User: An aspartate sits among leucines on a helix of my target, a plasmid stabilization protein from Streptomyces. How does this nanobody engage that surface?

Target sequence: MGRHTPRRARIVFYDVAQEQIEKMTEAERLRLDPVLAAVSRNPEIGVPSKHGAVREHRADGVRILYVPTALGTLVLVAYIETD

Starting nanobody: EVQLLESGGGLVQPGGSLRLSCAASGFDFEFYGMSWVRQAPGKGPEWVSGISFFGFFTYYADSVQGRFTISRDNSKNTLYLQMNSLRAEDTAVYYCARHSEDSDYSMKDLGAIDSRGQGTLVTVSS

The two are predicted to dock like this:
Amino acid sequence: MGRHTPRRARIVFYDVAQEQIEKMTEAERLRLDPVLAAVSRNPEIGVPSKHGAVREHRADGVRILYVPTALGTLVLVAYIETD
Amino acid sequence: EVQLLESGGGLVQPGGSLRLSCAASGFDFEFYGMSWVRQAPGKGPEWVSGISFFGFFTYYADSVQGRFTISRDNSKNTLYLQMNSLRAEDTAVYYCARHSEDSDYSMKDLGAIDSRGQGTLVTVSS
Repeated sequence: MGRHTPRRARIVFYDVAQEQIEKMTEAERLRLDPVLAAVSRNPEIGVPSKHGAVREHRADGVRILYVPTALGTLVLVAYIETD
Repeated sequence: EVQLLESGGGLVQPGGSLRLSCAASGFDFEFYGMSWVRQAPGKGPEWVSGISFFGFFTYYADSVQGRFTISRDNSKNTLYLQMNSLRAEDTAVYYCARHSEDSDYSMKDLGAIDSRGQGTLVTVSS
């Protein structure tokens, strides 16, 4: 049996997103962590944007813009916003 | 099938250091957040430290902040806890713990844990 169907994607941060996470408070990081886990588990969870491949996912006052690539095995995080 | 095996515990004097390791198998380690949880004799479990699945976010209980450092090596399926400036109140059995795939739980929430090992005993005594 076992877990053999869920796609899982590695997370890579672009320079802007990398700088954003370095400035986050612990409370913001705690809210972002499950958002990234959800996108890693299901890269198609976000709403498609007018910018082609970019998707937006929002939960718990965190919004990320990301690009699923490599047939959903890699997610490039382009921008993060916290309330 | 999930297996978590802690090692590195022992007897140490106050002010000393220990490094705990946890060998993980039976699951895709690189996609799970991990924690260390400790249980002192006669007390309930206490969350100590956590690390995100991608390894950049680390979290600590106030009681260990600045003294303990959590890390992971996904290529070796291994979780670590470096413990410095140990105190008598750090005496406990330390457990390696895997977080659930359900992202609704906070990293610091014991309810987020779905698996743990048998533990390794750390005794801090003069």

Expert: Every structure and binding outcome here comes from computation, not experiment. Numbering runs sequentially along each chain, with no antibody scheme.

That aspartate, target Asp33, takes a hydrogen bond from Tyr59 in the binder's CDR2 loop. In the same loop, Phe53, Phe54 and Phe57 cover a largely hydrophobic patch that includes target Ile11, Phe13, Ile21, Leu32 and Leu36. From CDR1, Phe31 rests against target Arg8 and Arg10. Binder Glu30, Glu101 and Lys108 form salt bridges with target Arg10, Arg8 and Glu26, respectively. Each design is compared with its parent, the best design so far.

User: What does M107R do in CDR3?

Expert: It scores far below the parent. Binder Met107 only grazes target Leu30 and Asp33. Arginine might seem a natural partner for that aspartate, but the mutant cannot be placed reliably on the target, so there are no new contacts to interpret.

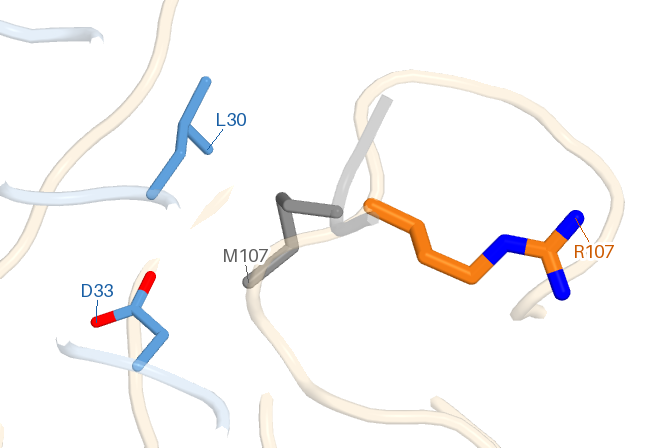
M107R near target Leu30 and Asp33, with the old side chain gray, the new one orange and target residues blue. Each close-up shows one of several predicted models, with close polar atoms joined by dashes; the text goes by what most predictions agree on, which may be fewer bonds.

User: And D109H?

Expert: This mutation is predicted to diminish binding sharply. Binder Asp109 has no lasting contact with the target, and the histidine design has no dependable docking position. An effect on CDR3's shape is possible, but the contacts give no explanation.

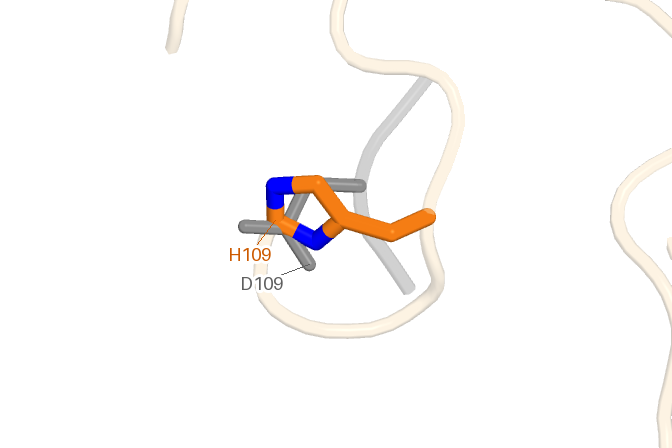
D109H, with the variant laid onto the parent's pose.

User: What about E30Y together with Y59I?

Expert: The pair scores below the parent. Binder Tyr30 lies against target Arg10 and hydrogen-bonds to the Ile11 backbone, but the salt bridge is gone. Binder Ile59 still touches target Glu26 and Leu30 but, lacking a hydroxyl, loses the hydrogen bonds to Asp33 and the Arg29 backbone. Neighbouring contacts shift too, and neither mutation can be blamed alone.

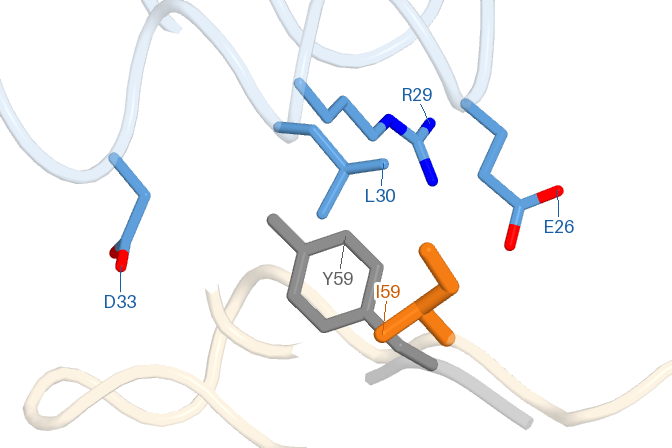
Y59I beside target Glu26, Arg29, Leu30 and Asp33.

User: How does Y32R fare in CDR1?

Expert: It is predicted to boost binding, and this design becomes the parent. Both tyrosine and arginine merely brush target Arg8, so the contacts don't account for the gain, particularly as the new charge matches its neighbour's.

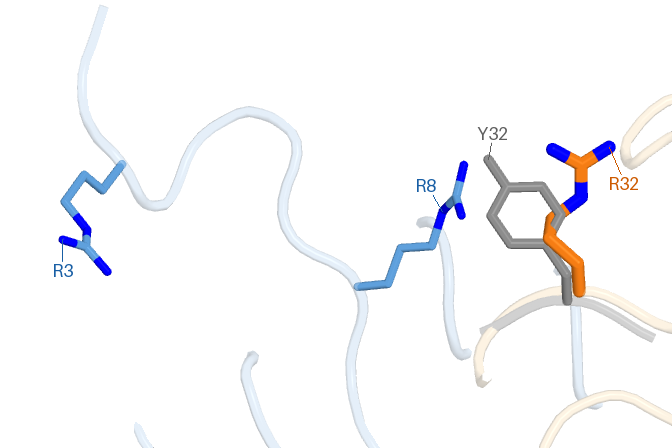
Y32R with target Arg3 and Arg8.

User: What happens with F54L?

Expert: The design scores far below the parent, so Phe54 stays. In this parent, the binder's ring leans on target Arg10, while the leucine version yields no trustworthy complex. Losing a flat surface against arginine may matter, though that is only an inference.

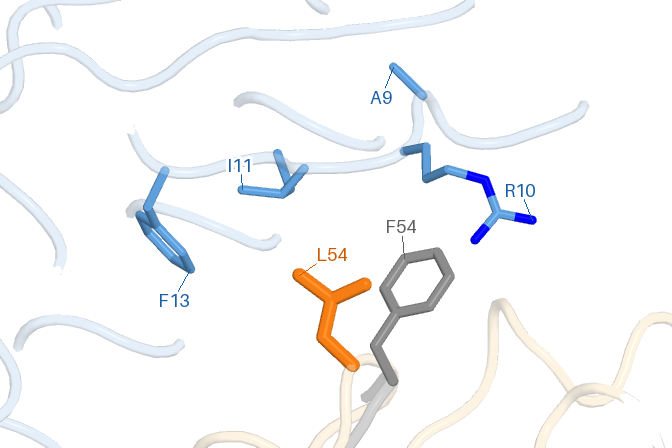
F54L with target Ala9, Arg10, Ile11 and Phe13.

User: And G55D, next door?

Expert: That scores above the parent and is carried forward with Y32R. Neither glycine nor aspartate keeps contact with the target. Aspartate permits fewer backbone conformations, so it may help shape CDR2, or its charge may suit the arginine-rich target from a distance.

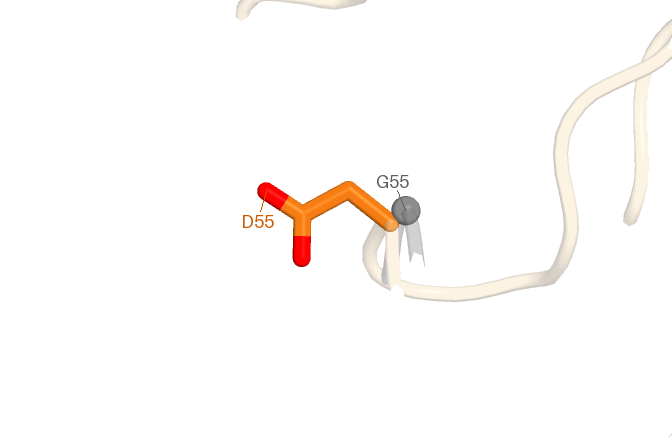
G55D in the binder's CDR2.

User: What does F31D do?

Expert: It is predicted to diminish binding. Binder Phe31 rests on target Arg8, and aspartate keeps that contact while adding a hydrogen bond involving the backbone. The ring's broad surface seems to be worth more here than a complementary charge.

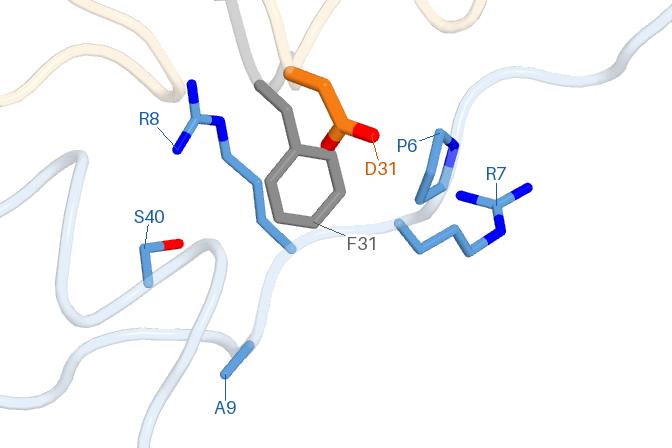
F31D among target Pro6, Arg7, Arg8, Ala9 and Ser40.

User: How about D102Y in CDR3?

Expert: It scores far below the parent. Binder Asp102 has no regular partner on the target, and tyrosine only skims target Arg41. Removing a negative charge near that arginine could hurt, but direct contacts don't explain so large a drop.

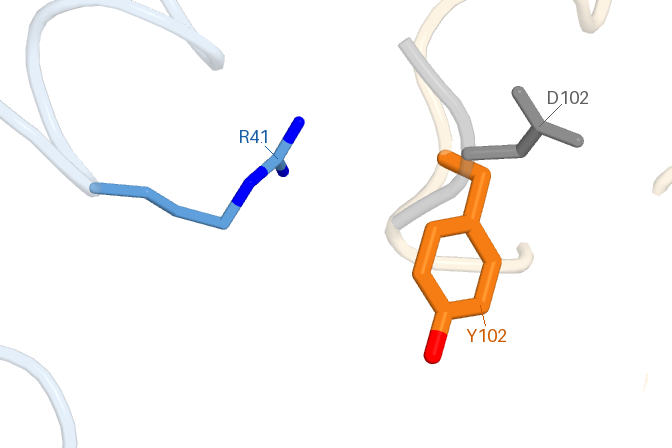
D102Y near target Arg41.

User: What comes of Y59R?

Expert: Predicted binding is greatly diminished. Binder Tyr59 fits against target Glu26 and Leu30 while hydrogen-bonding to Asp33 and the Arg29 backbone. With arginine, no convincing bound arrangement emerges. Even between two acidic residues, a flexible positive side chain apparently cannot replace the rigid ring and its hydroxyl.

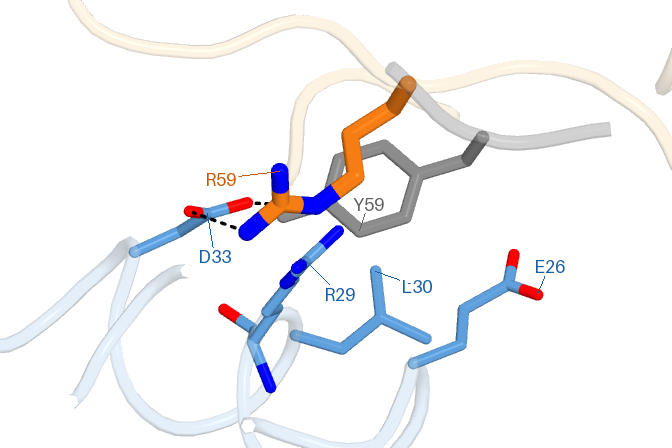
Y59R with target Glu26, Arg29, Leu30 and Asp33.

User: And F56I in CDR2?

Expert: This design scores below the parent. Binder Phe56 lies on Ile11 and Phe13 of the target's strand, and isoleucine touches both as well as target Leu36. The added contact brings no benefit, perhaps because a side chain branched next to the backbone fits this loop poorly.

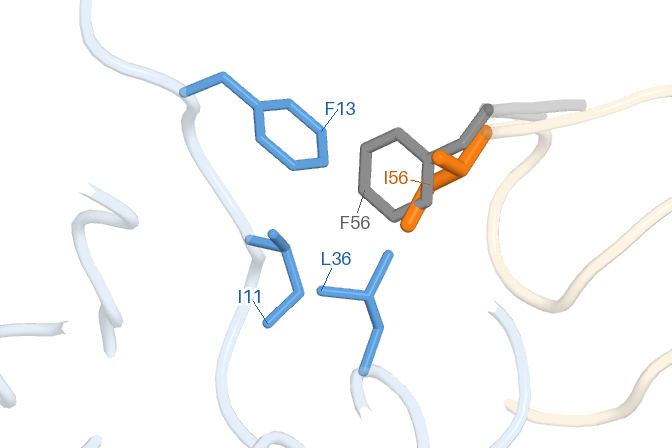
F56I beside target Ile11, Phe13 and Leu36.

User: What does F54L do on the current parent?

Expert: Here it is predicted to boost binding, and it is kept. Binder Leu54 retains the ring's contact with target Arg10 and adds Ile11, while binder Phe31 now reaches target Ala9 and Arg10. Only G55D separates this design from the earlier F54L design, so the neighbouring aspartate may position the loop to suit leucine. A mutation's effect can reverse with its background.

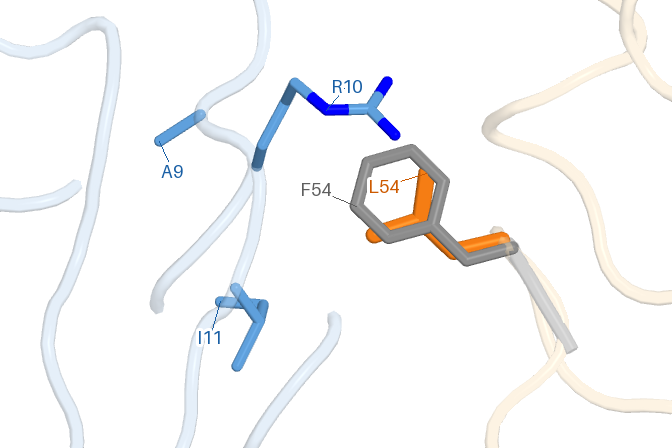
F54L with target Ala9, Arg10 and Ile11.

User: How does F57H compare?

Expert: It scores far below the parent. Binder Phe57 nestles among target Ile21, Arg29, Leu32, Asp33 and Leu36. Histidine hydrogen-bonds to Asp33 but loses both leucines. Elsewhere, binder Phe56 picks up target Leu36, and binder Lys108 leaves target Leu30. The polar bond probably cannot repay the lost hydrophobic burial.

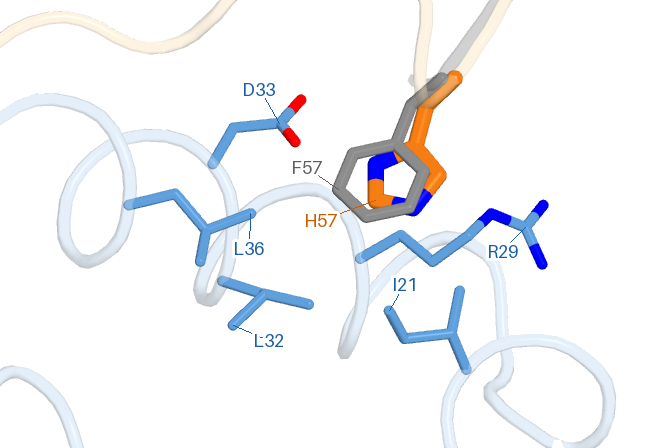
F57H among target Ile21, Arg29, Leu32, Asp33 and Leu36.

User: What about F56R?

Expert: The mutation is predicted to diminish binding. Arginine keeps the contacts with target Ile11 and Phe13 and hydrogen-bonds to the Ile11 backbone, but binder Phe57 loses touch with target Leu36. That shift, or the cost of placing a charge on a greasy surface, may outweigh the new bond.

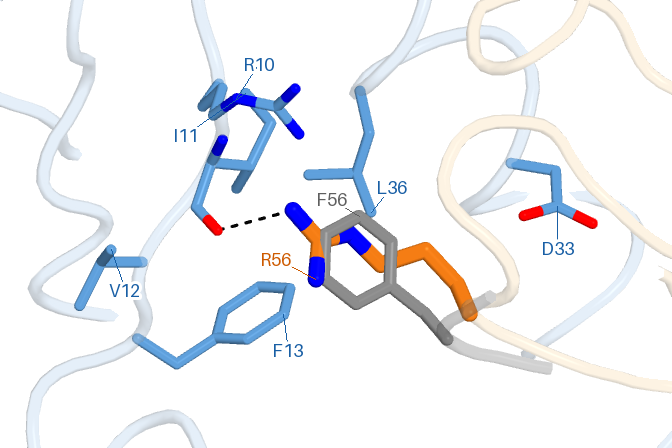
F56R with nearby target residues, including Ile11, Phe13 and Leu36.

User: And D104S in CDR3?

Expert: It scores about level with the parent and is not adopted. Neither side chain consistently reaches the target, which fits the indifference to losing this charge.

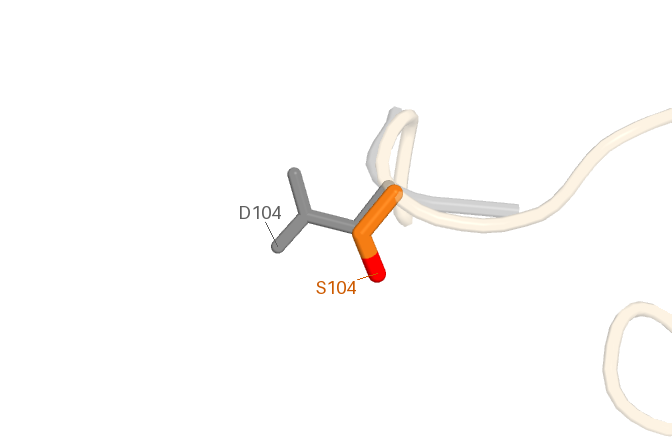
D104S in the binder's CDR3.

User: What happens when F56L and D109S come together?

Expert: The design scores above the parent, and both mutations carry forward. Binder Leu56 stays on target Phe13 but gives up Ile11, while position 109 remains without a stable target contact. Leucine may fit CDR2 more comfortably, or serine may benefit CDR3. Neither appears alone, so the credit cannot be assigned.

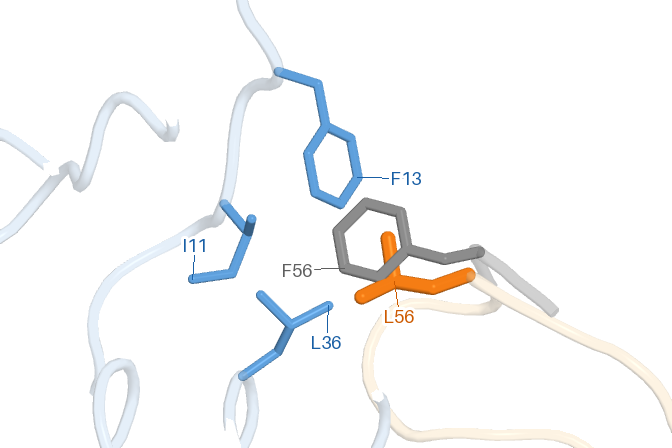
F56L beside target Ile11, Phe13 and Leu36.

User: How does Y105L fare?

Expert: Predicted binding is essentially unchanged, and the parent keeps Tyr105. This CDR3 position makes no persistent contact with the target as either tyrosine or leucine.

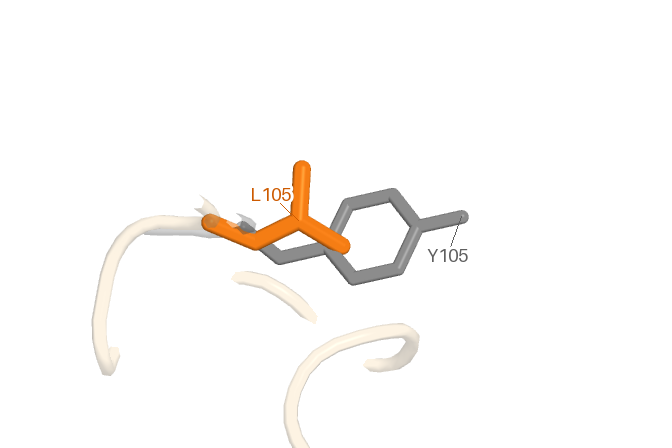
Y105L in the binder's CDR3.

User: What about F31W with S52M?

Expert: Together they score below the parent. Binder Trp31 covers target Arg8, Ala9 and Arg10, just as phenylalanine does. Binder Met52 presses on target Asp33 and Leu36, where serine hardly reaches Asp33. Meanwhile, binder Leu54 loses target Ile11, and binder Glu101 trades its packing against target Arg41 for a backbone hydrogen bond. Added bulk may displace neighbours, though either mutation could be responsible.

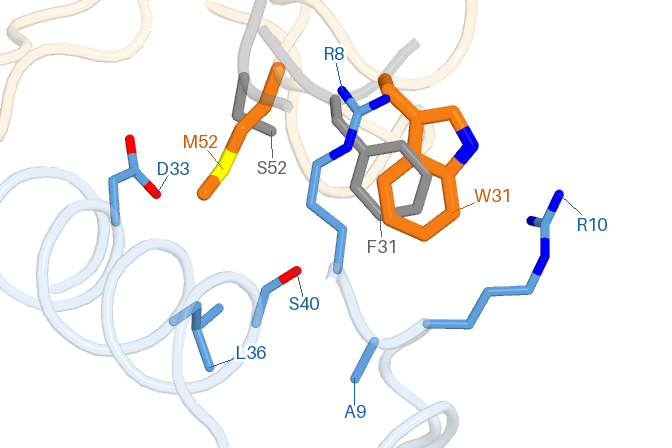
F31W and S52M with target Arg8, Ala9, Arg10, Asp33, Leu36 and Ser40.

User: What does F53V do?

Expert: It is predicted to diminish binding. Binder Phe53 spans from Ile11 on the target's strand to Leu36, Ala37 and Ser40 on its helix. Valine reaches only Ala37, and binder Tyr59 also stops resting against target Arg29. The smaller side chain seems too short to bridge this surface.

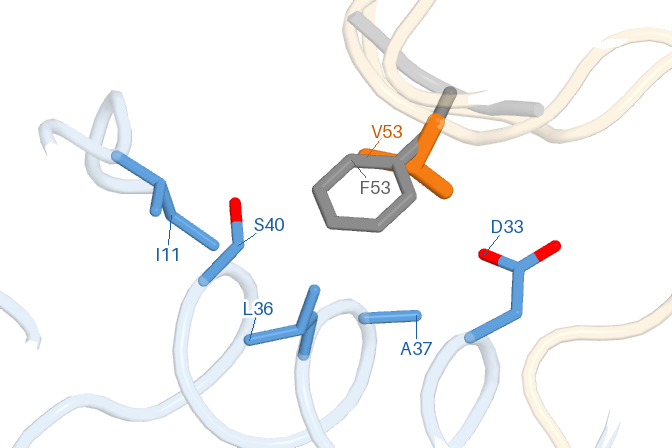
F53V among target Ile11, Asp33, Leu36, Ala37 and Ser40.

User: And F57Y?

Expert: This one scores far below the parent. Tyrosine keeps target Ile21, Arg29 and Asp33 but loses Leu32 and Leu36, and binder Tyr59 loses its packing with target Arg29. Histidine gives up the same leucines, which suggests that this pocket tolerates polarity poorly, even a single added hydroxyl.

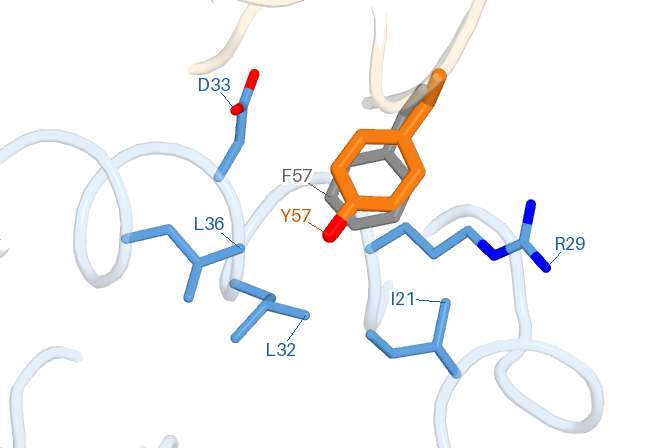
F57Y among target Ile21, Arg29, Leu32, Asp33 and Leu36.

User: Which design is best overall?

Expert: The one carrying Y32R, F54L, G55D, F56L and D109S. It scores far above the starting nanobody, and its interface is predicted with confidence.

Final sequence: EVQLLESGGGLVQPGGSLRLSCAASGFDFEFRGMSWVRQAPGKGPEWVSGISFLDLFTYYADSVQGRFTISRDNSKNTLYLQMNSLRAEDTAVYYCARHSEDSDYSMKSLGAIDSRGQGTLVTVSS

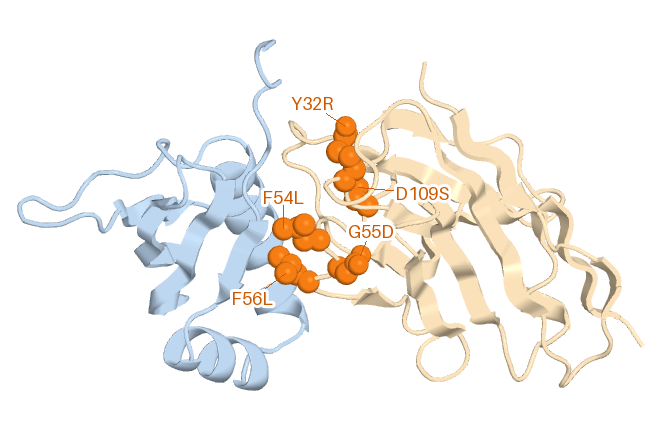
The whole final complex, with the target pale blue, the binder pale orange and side chains that differ from the start as orange spheres.

User: So what does this target want from a binder?

Expert: The predictions favor a hydrophobic CDR2 core with specific rings. Binder Phe53 bridges the target's strand and helix, Phe57 fills the pocket by target Ile21, Leu32 and Leu36, and Tyr59 hydrogen-bonds to target Asp33 and the Arg29 backbone. Leucine suits binder positions 54 and 56 along the target's strand, although the first helps only with Asp55 present and the second appears only alongside Ser109.

Around that core, the favored design lays Phe31 across target Arg8 to Arg10 and pairs opposite charges: binder Glu30 with target Arg10, binder Glu101 with target Arg8 and Arg41, and binder Lys108 with target Glu26. Binder Arg32 and Asp55 are also favored for reasons the contacts leave open, and Arg32 even sits near the like charge of target Arg8.

In the binder, the predictions argue against polar rings at 57, a small side chain at 53, replacing Tyr59, and trading hydrophobic surface for charge at 31 or 56. They also call for care in CDR3, where M107R, D109H and D102Y each score far below their parent although the original residues make little or no contact with the target.